# Side-chain swaps in a minibinder against a Chitinophagaceae TPM domain-containing protein

Target sequence: MLNIFTRKPPQFFSVEQQNEIVAAIQQAEKTTSGEIRLYVESRCKYVDAIDRAKEIFEKLQMHQTAQRNGVLVYVAMKDRQTAIFADSGIYNHVEDSYWTNKVKRMIAHFNRNNYAEGIVQVILEIGDTLSHAFPYDAATDKNELPDDIAYGR

Starting binder, 64 residues: MTVEIEREPDGEYVTLRDPERKRPGVFGLPREFTEEDIARAVETFLRYPGYPIASFRWNEEPFQ

A model of the two together, with the target as the first chain:
Amino acid sequence: MLNIFTRKPPQFFSVEQQNEIVAAIQQAEKTTSGEIRLYVESRCKYVDAIDRAKEIFEKLQMHQTAQRNGVLVYVAMKDRQTAIFADSGIYNHVEDSYWTNKVKRMIAHFNRNNYAEGIVQVILEIGDTLSHAFPYDAATDKNELPDDIAYGR
Amino acid sequence: MTVEIEREPDGEYVTLRDPERKRPGVFGLPREFTEEDIARAVETFLRYPGYPIASFRWNEEPFQ
């Protein structure tokens, strides 16, 4: 949990871009019992972003979903690193080609400096993946994790 | 383990598959990647058994 009295997070996105990203998270989660979070910071303190993403995943308690179906999108803007960390419940429900194609599309957007657009696209595509594997059930589902952007320092 | 390198107009990628794992690892490569970049991707992939993995460092100068 981030302390609200710490210094304000870095400004990587305009207000419009932030709203688009939050809307993408909300839309992706409405069709699935899975949870999707975005964590953005300036620099990655690890050599590999996947190690940082795993640490953040645990700190945000994203393993708490009943079906182990949380996904963290991690971005370190100044170090130009990103990673996607997915929980163990997803492995048996996602085809290799589907997953690899989504990842490559995100990489392409980042390689063209389309960061906000790339983030929106990957969130929506992860949501589509999760909706097939873990459909939303209004009778039993509730939002188990916050659906806003998480910022580090 | 299989190592598949793809060079596309919008990026360069390595996909790593291990017959003992359910999911491949997909990593973005810098534009002028070296064997060391591949070795680093392999080391990372082996460290996270069983997870679908995507990690990359995008280029400072954009692809066209």

The target is a TPM domain-containing protein from Chitinophagaceae, possibly just one domain of it. The binder's fourth strand pairs with an exposed target strand, with backbone hydrogen bonds from binder A54 and F56 to target I84 and T82. On one side, the binder's helix and the following loop meet target D48, I50, D51 and K54. On the other, the target offers a largely hydrophobic surface of Y91, W99, V103, I107 and F110, with K104 alongside.

None of these binders has been made or assayed; the structures and binding effects are all predictions. Each variant is compared with the parent sequence, meaning the best design up to that point.

## R23F, F56W, R57H and F63Y

Together, R23F, F56W, R57H and F63Y are predicted to be harmless, scoring about level with the parent sequence, which stays in place. Binder F23 trades arginine's backbone-directed hydrogen bonds and its salt bridge to target D96 for wider packing that reaches target W99. W56 keeps the strand pairing but leaves target F110 for V103 and K104. H57 loses a hydrogen bond to target V47, and Y63 lets go of target N111. The gains and losses may simply cancel.

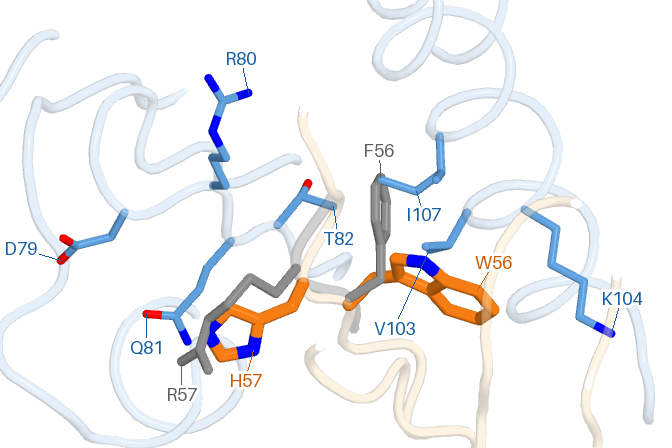
F56W and R57H near target Q81, T82, V103, K104 and I107, with old side chains gray, new ones orange and target residues blue. Here and below, any dashes link polar atoms that lie close in one sampled model; the text counts only contacts that most of the models share.

## D10N, T15S, Y48T and E60W

The variant with D10N, T15S, Y48T and E60W scores below the parent sequence and is dropped. It cannot be placed reliably, so only the old contacts offer clues. Binder D10 meets target A108 and N111, E60 meets target R80, and T15 has no stable partner. Y48 lies across target I50, D51 and K54 and hydrogen bonds to D51. Threonine probably lacks that reach, though no swap is isolated here.

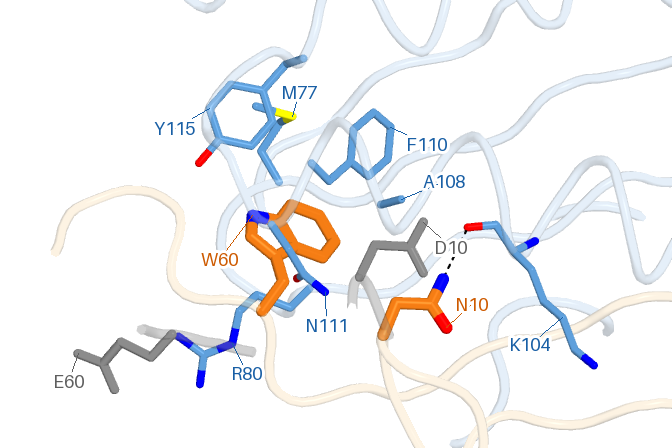
D10N and E60W with target R80, A108 and N111.

## F27I

F27I is predicted to be helpful, and the variant becomes the parent sequence. This position on the binder's third strand is peripheral: phenylalanine grazes target I107, and isoleucine grazes target D48. Elsewhere, binder Y13 and R23 gain hydrogen bonds to target K104 and N92 respectively, and A54 meets target W99, while E6 loses its salt bridge to target K104. The benefit may be indirect, through how the binder settles on the site.

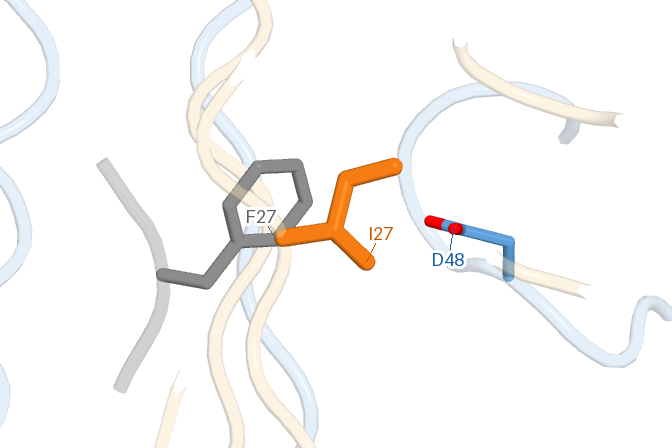
F27I beside target D48.

## P52I and I53L

Swapping in P52I and I53L at the start of the fourth strand is predicted to be harmful, so neither is kept. Binder I52 touches target Y91 and W99 just as proline does, but L53 only brushes target I50, where isoleucine sits firmly. Hydrogen bonds to target K104 and N111 also disappear. A poorer fit at position 53 is plausible, but this pair cannot separate the two effects.

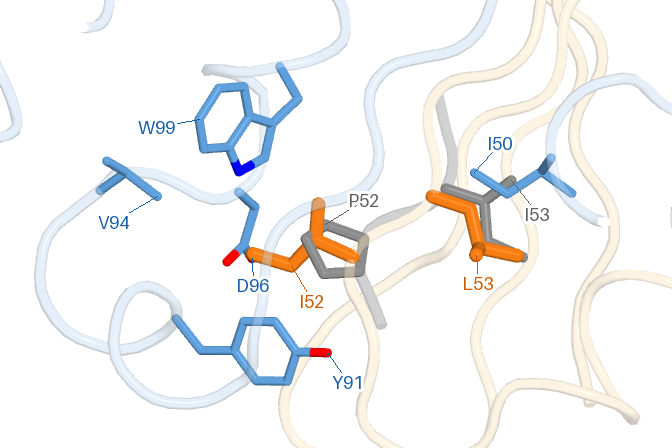
P52I and I53L with target I50, Y91 and W99.

## F63Y

On its own, F63Y scores below the parent sequence. In the current parent, F63 in the binder's tail rests against target F12 and M77, whereas tyrosine finds no lasting contact. Binder E60 also leaves target N111, and E61 loses a salt bridge to target R80. The added hydroxyl may suit that nonpolar spot poorly, and F63 stays.

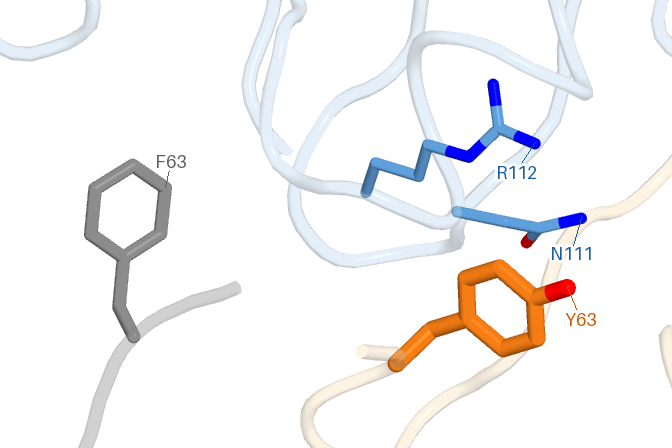
F63Y near target N111 and R112, with the old binder laid onto the new pose.

## I53L

The single swap I53L is predicted to be harmful and is discarded. Both side chains contact target I50, so the contacts do not explain the drop. Isoleucine branches at its beta carbon and generally favors strands more than leucine does, which could matter in a segment that pairs with the target.

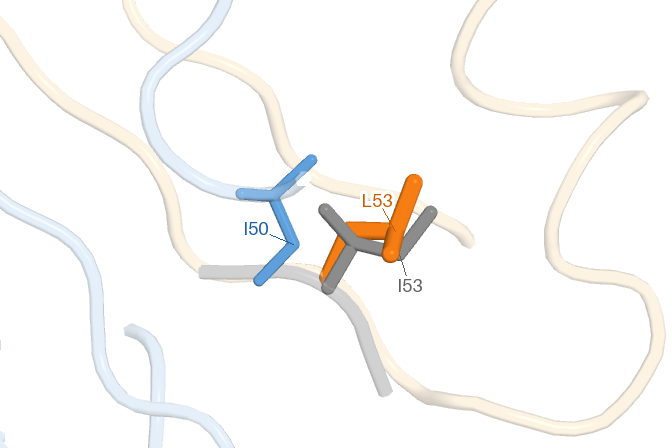
I53L next to target I50.

## S55V and E60H

With S55V and E60H, the design scores below the parent sequence, which is retained. Binder V55 gives up serine's hydrogen bond to target D48 and leans on target I50. In the tail, H60 keeps its hold on target N111, adds target N113 and hydrogen bonds to target Y115. The lost serine hydroxyl may outweigh these gains, or histidine may carry its own cost. Extra contacts do not guarantee a better design.

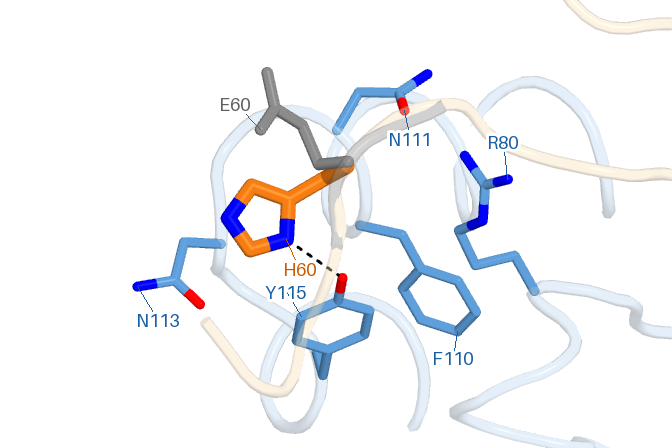
E60H among target R80, N111, N113 and Y115.

## T44S and I53V

T44S plus I53V is predicted to be very harmful, leaving no dependable bound model, and is rejected. In the parent, T44 on the binder's helix touches target D48, and I53 touches target I50. Each swap removes just a methyl group, but trimming both may loosen the packing against this part of the target.

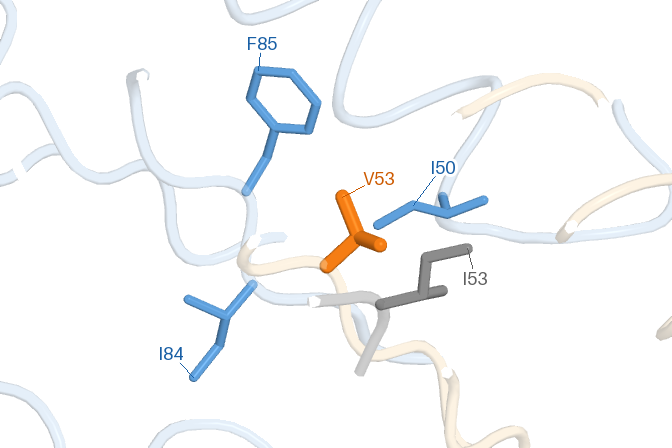
I53V with target I50, I84 and F85.

## S55F

S55F scores below the parent sequence, so serine stays. The ring spreads over target D48, I50 and A83 but cannot replace serine's hydrogen bond to D48. Binder R47 gains a salt bridge to that aspartate, while binder D10 loses target A108 and N111. Both hydrophobic replacements at position 55 appear in weaker-scoring variants, suggesting that a small polar group fits better.

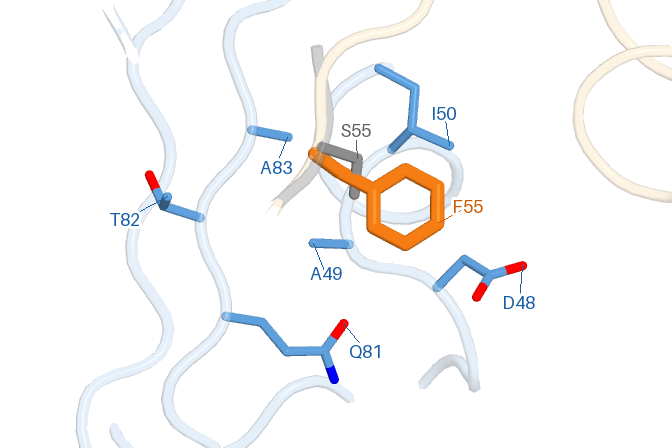
S55F against target D48, I50 and A83.

## Y13D

Y13D, on the binder's second strand, scores far below the parent sequence and is dropped. Tyrosine lies along target K104 and hydrogen bonds to it, whereas the variant has no trustworthy placement. Aspartate might look like a natural partner for lysine, but it is short and a poor strand former. It probably cannot replace a ring against lysine's hydrocarbon stem.

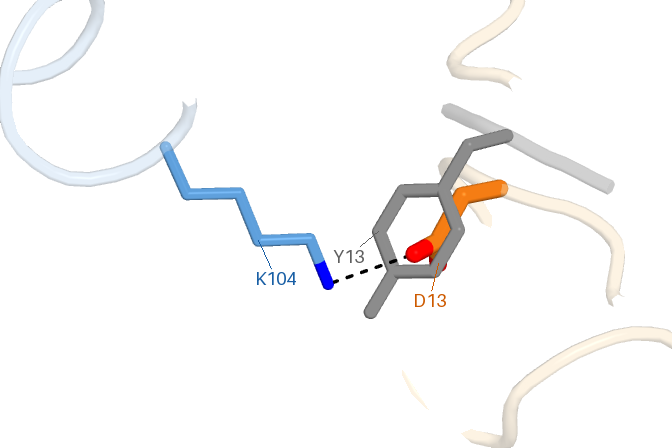
Y13D beside target K104.

## Y51P and N59D

Combining Y51P with N59D is predicted to be strongly harmful, and neither carries forward. The bound arrangement becomes uncertain. In the parent, binder Y51 covers target F85 and Y91, and N59 makes a backbone hydrogen bond to target N111. Proline removes the aromatic surface and constrains the loop entering the fourth strand, making it the likelier culprit, although the new charge at 59 could contribute.

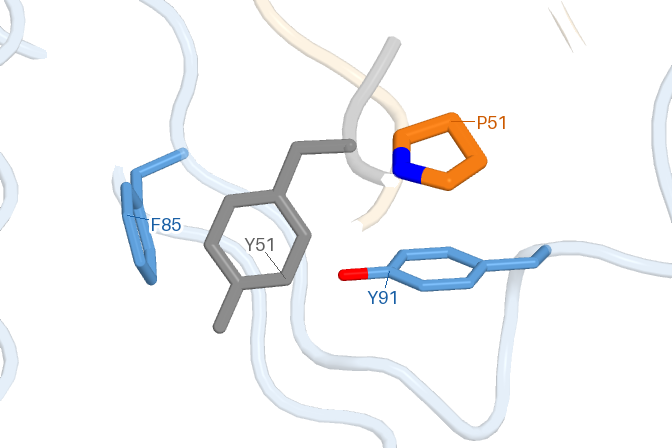
Y51P with target F85 and Y91.

## W58V

The W58V variant scores below the parent sequence and is set aside. Just past the binder's fourth strand, tryptophan fills a broad pocket that includes target V75, M77, T82, I107, F110 and Y115. Valine preserves the backbone bonds to target R80 but reaches only target R80, F110 and Y115, and the binder shifts. New contacts elsewhere apparently fail to make up for the underfilled pocket.

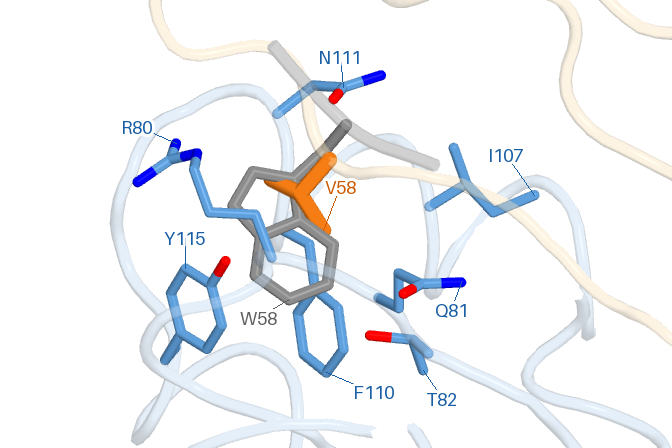
W58V among target R80, T82, I107, F110 and Y115.

## I27A and F63S

I27A with F63S scores far below the parent sequence, which stands. No reliable complex emerges. Binder I27 only skims target D48, so alanine may instead disturb the binder's own packing. Serine at 63 removes the ring that meets target F12 and M77. Either loss of hydrophobic bulk could be responsible.

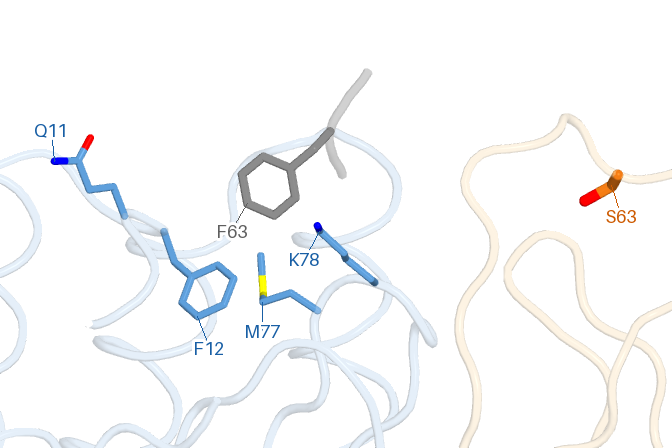
F63S near target F12 and M77, with the variant laid onto the earlier design's pose.

## R21T, P24E, P52I and F56Y

As a group, R21T, P24E, P52I and F56Y are predicted to be helpful, and all enter the parent sequence. The binder shifts on the site. Its loop residue T21 reaches target Y91, where arginine has no consistent contact. E24 trades proline's contact with target D96 for hydrogen bonds to target S97 and T100. Y56 stays paired with target T82, though its packing narrows to target I107.

Binder I52 keeps target Y91 and W99, adds target I90, and forms a backbone hydrogen bond with target A86. Proline has no backbone NH, so replacing it plausibly lets the strand pairing extend. However, P52I makes no such bond alongside I53L, so the credit belongs to the combination.

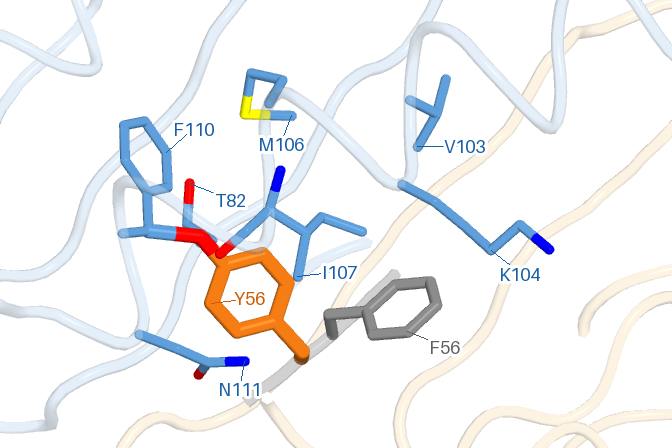
F56Y with target T82, V103, I107 and F110.

## V26K, R47Y, Y51W and A54L

The set V26K, R47Y, Y51W and A54L is predicted to be very harmful and is not adopted. With no credible bound structure, several causes remain possible. K26 puts a charge where binder valine meets target T100, and Y47 cannot keep arginine's salt bridge to target D51. W51 enlarges a ring that now sits against target F57, F85 and D87 and hydrogen bonds to target R68. L54 may crowd the pairing with target I84.

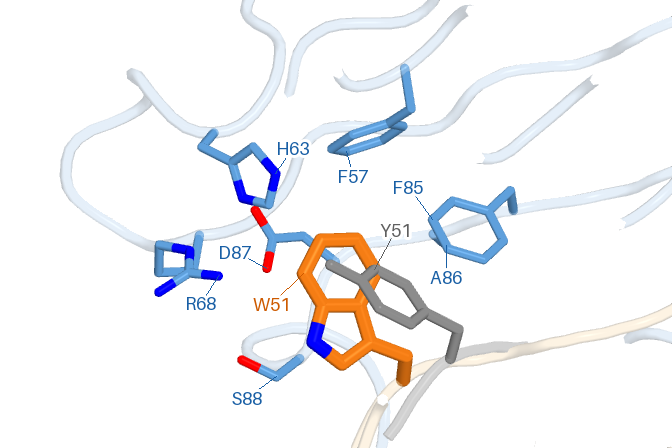
Y51W among target F57, R68, F85 and D87.

## I53L alongside I52

In the updated parent sequence, I53L is again predicted to be harmful, and I53 stays. Either residue touches target I50 and F85, so the contacts offer no explanation. The same result in different backgrounds points to isoleucine's shape or strand preference.

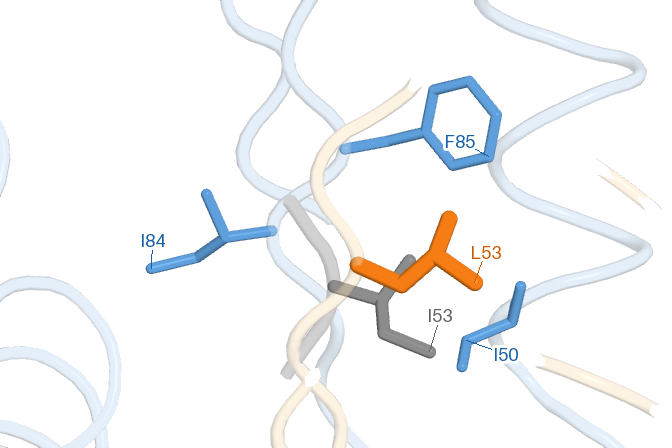
I53L with target I50, I84 and F85.

## A54G

A54G scores far below the parent sequence and is rejected. Binder A54 pairs with target I84 through its backbone, which glycine could do in principle, yet the variant has no well-defined bound position. Glycine's flexibility probably destabilizes the middle of the pairing strand.

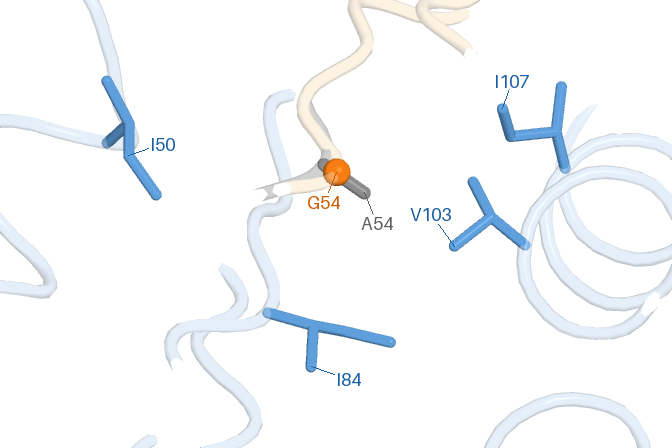
A54G near target I50, I84, V103 and I107.

## I27F and D37E

I27F with D37E scores above the parent sequence, and both swaps are kept. Neither I27 nor D37 holds a stable target contact beforehand. Afterward, F27 just grazes target I50, and E37 on the helix still has no partner. Binder T15 gains a hydrogen bond to target T100, but the contacts explain little. Because this reverses the helpful F27I, either the preference at 27 depends on its surroundings or D37E supplies the gain.

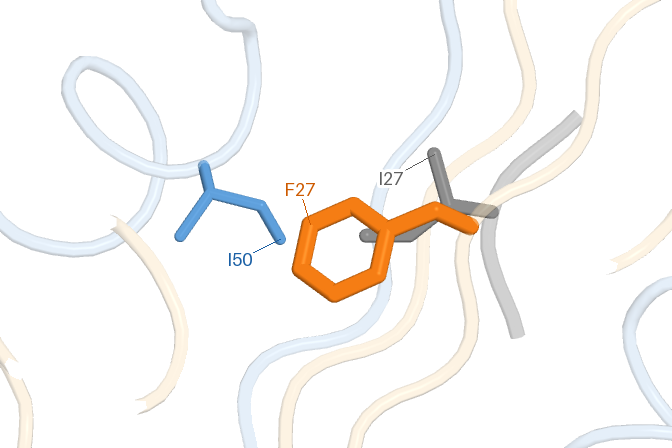
I27F beside target I50.

## The resulting design

The best design overall is this last variant: MTVEIEREPDGEYVTLRDPETKREGVFGLPREFTEEEIARAVETFLRYPGYIIASYRWNEEPFQ

It differs from the start by R21T, P24E, D37E, P52I and F56Y. It scores far above the starting binder, and its interface is predicted with confidence.

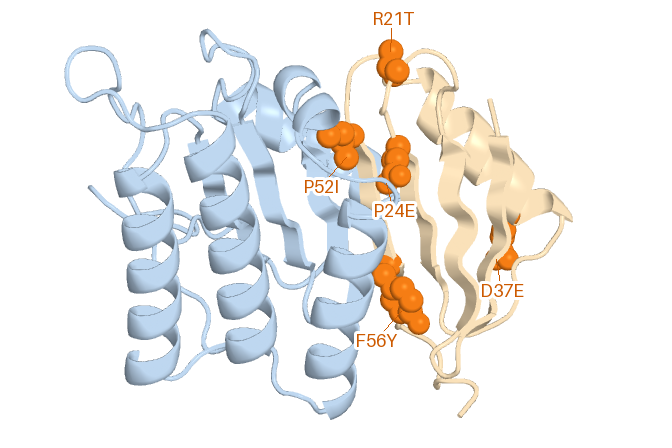
The whole final complex, with the target pale blue, the binder pale orange and the side chains that differ from the start as orange spheres.

## What this target wants from a binder

The predictions favor a binder strand that extends the target's sheet, with binder I52, A54, Y56 and W58 pairing through their backbones with target A86, I84, T82 and R80. Along it, they favor isoleucine at 53 against target I50 and F85, alanine at 54, a small polar serine at 55, and an aromatic at 56 toward target I107. Position 58 suits a large tryptophan reaching target F110 and Y115. Isoleucine at 52 fits against target I90, Y91 and W99, at least with its companion swaps.

Around that strand, the modelled interface uses binder tyrosines: Y13 on target K104, Y48 on target I50 and D51, and Y51 on target F57 and F85. Complementary charges line the rim, with binder R47 facing target D51, and binder E6 and E8 facing target K104.

The predictions disfavor glycine at 54, aspartate at 13, leucine at 53, phenylalanine at 55 and valine at 58. Tyrosine at 63 is also disfavored where it is tried alone. Proline at 51 and smaller side chains at 27, 44, 48, 53 or 63 deserve caution, although that evidence comes only from combined swaps.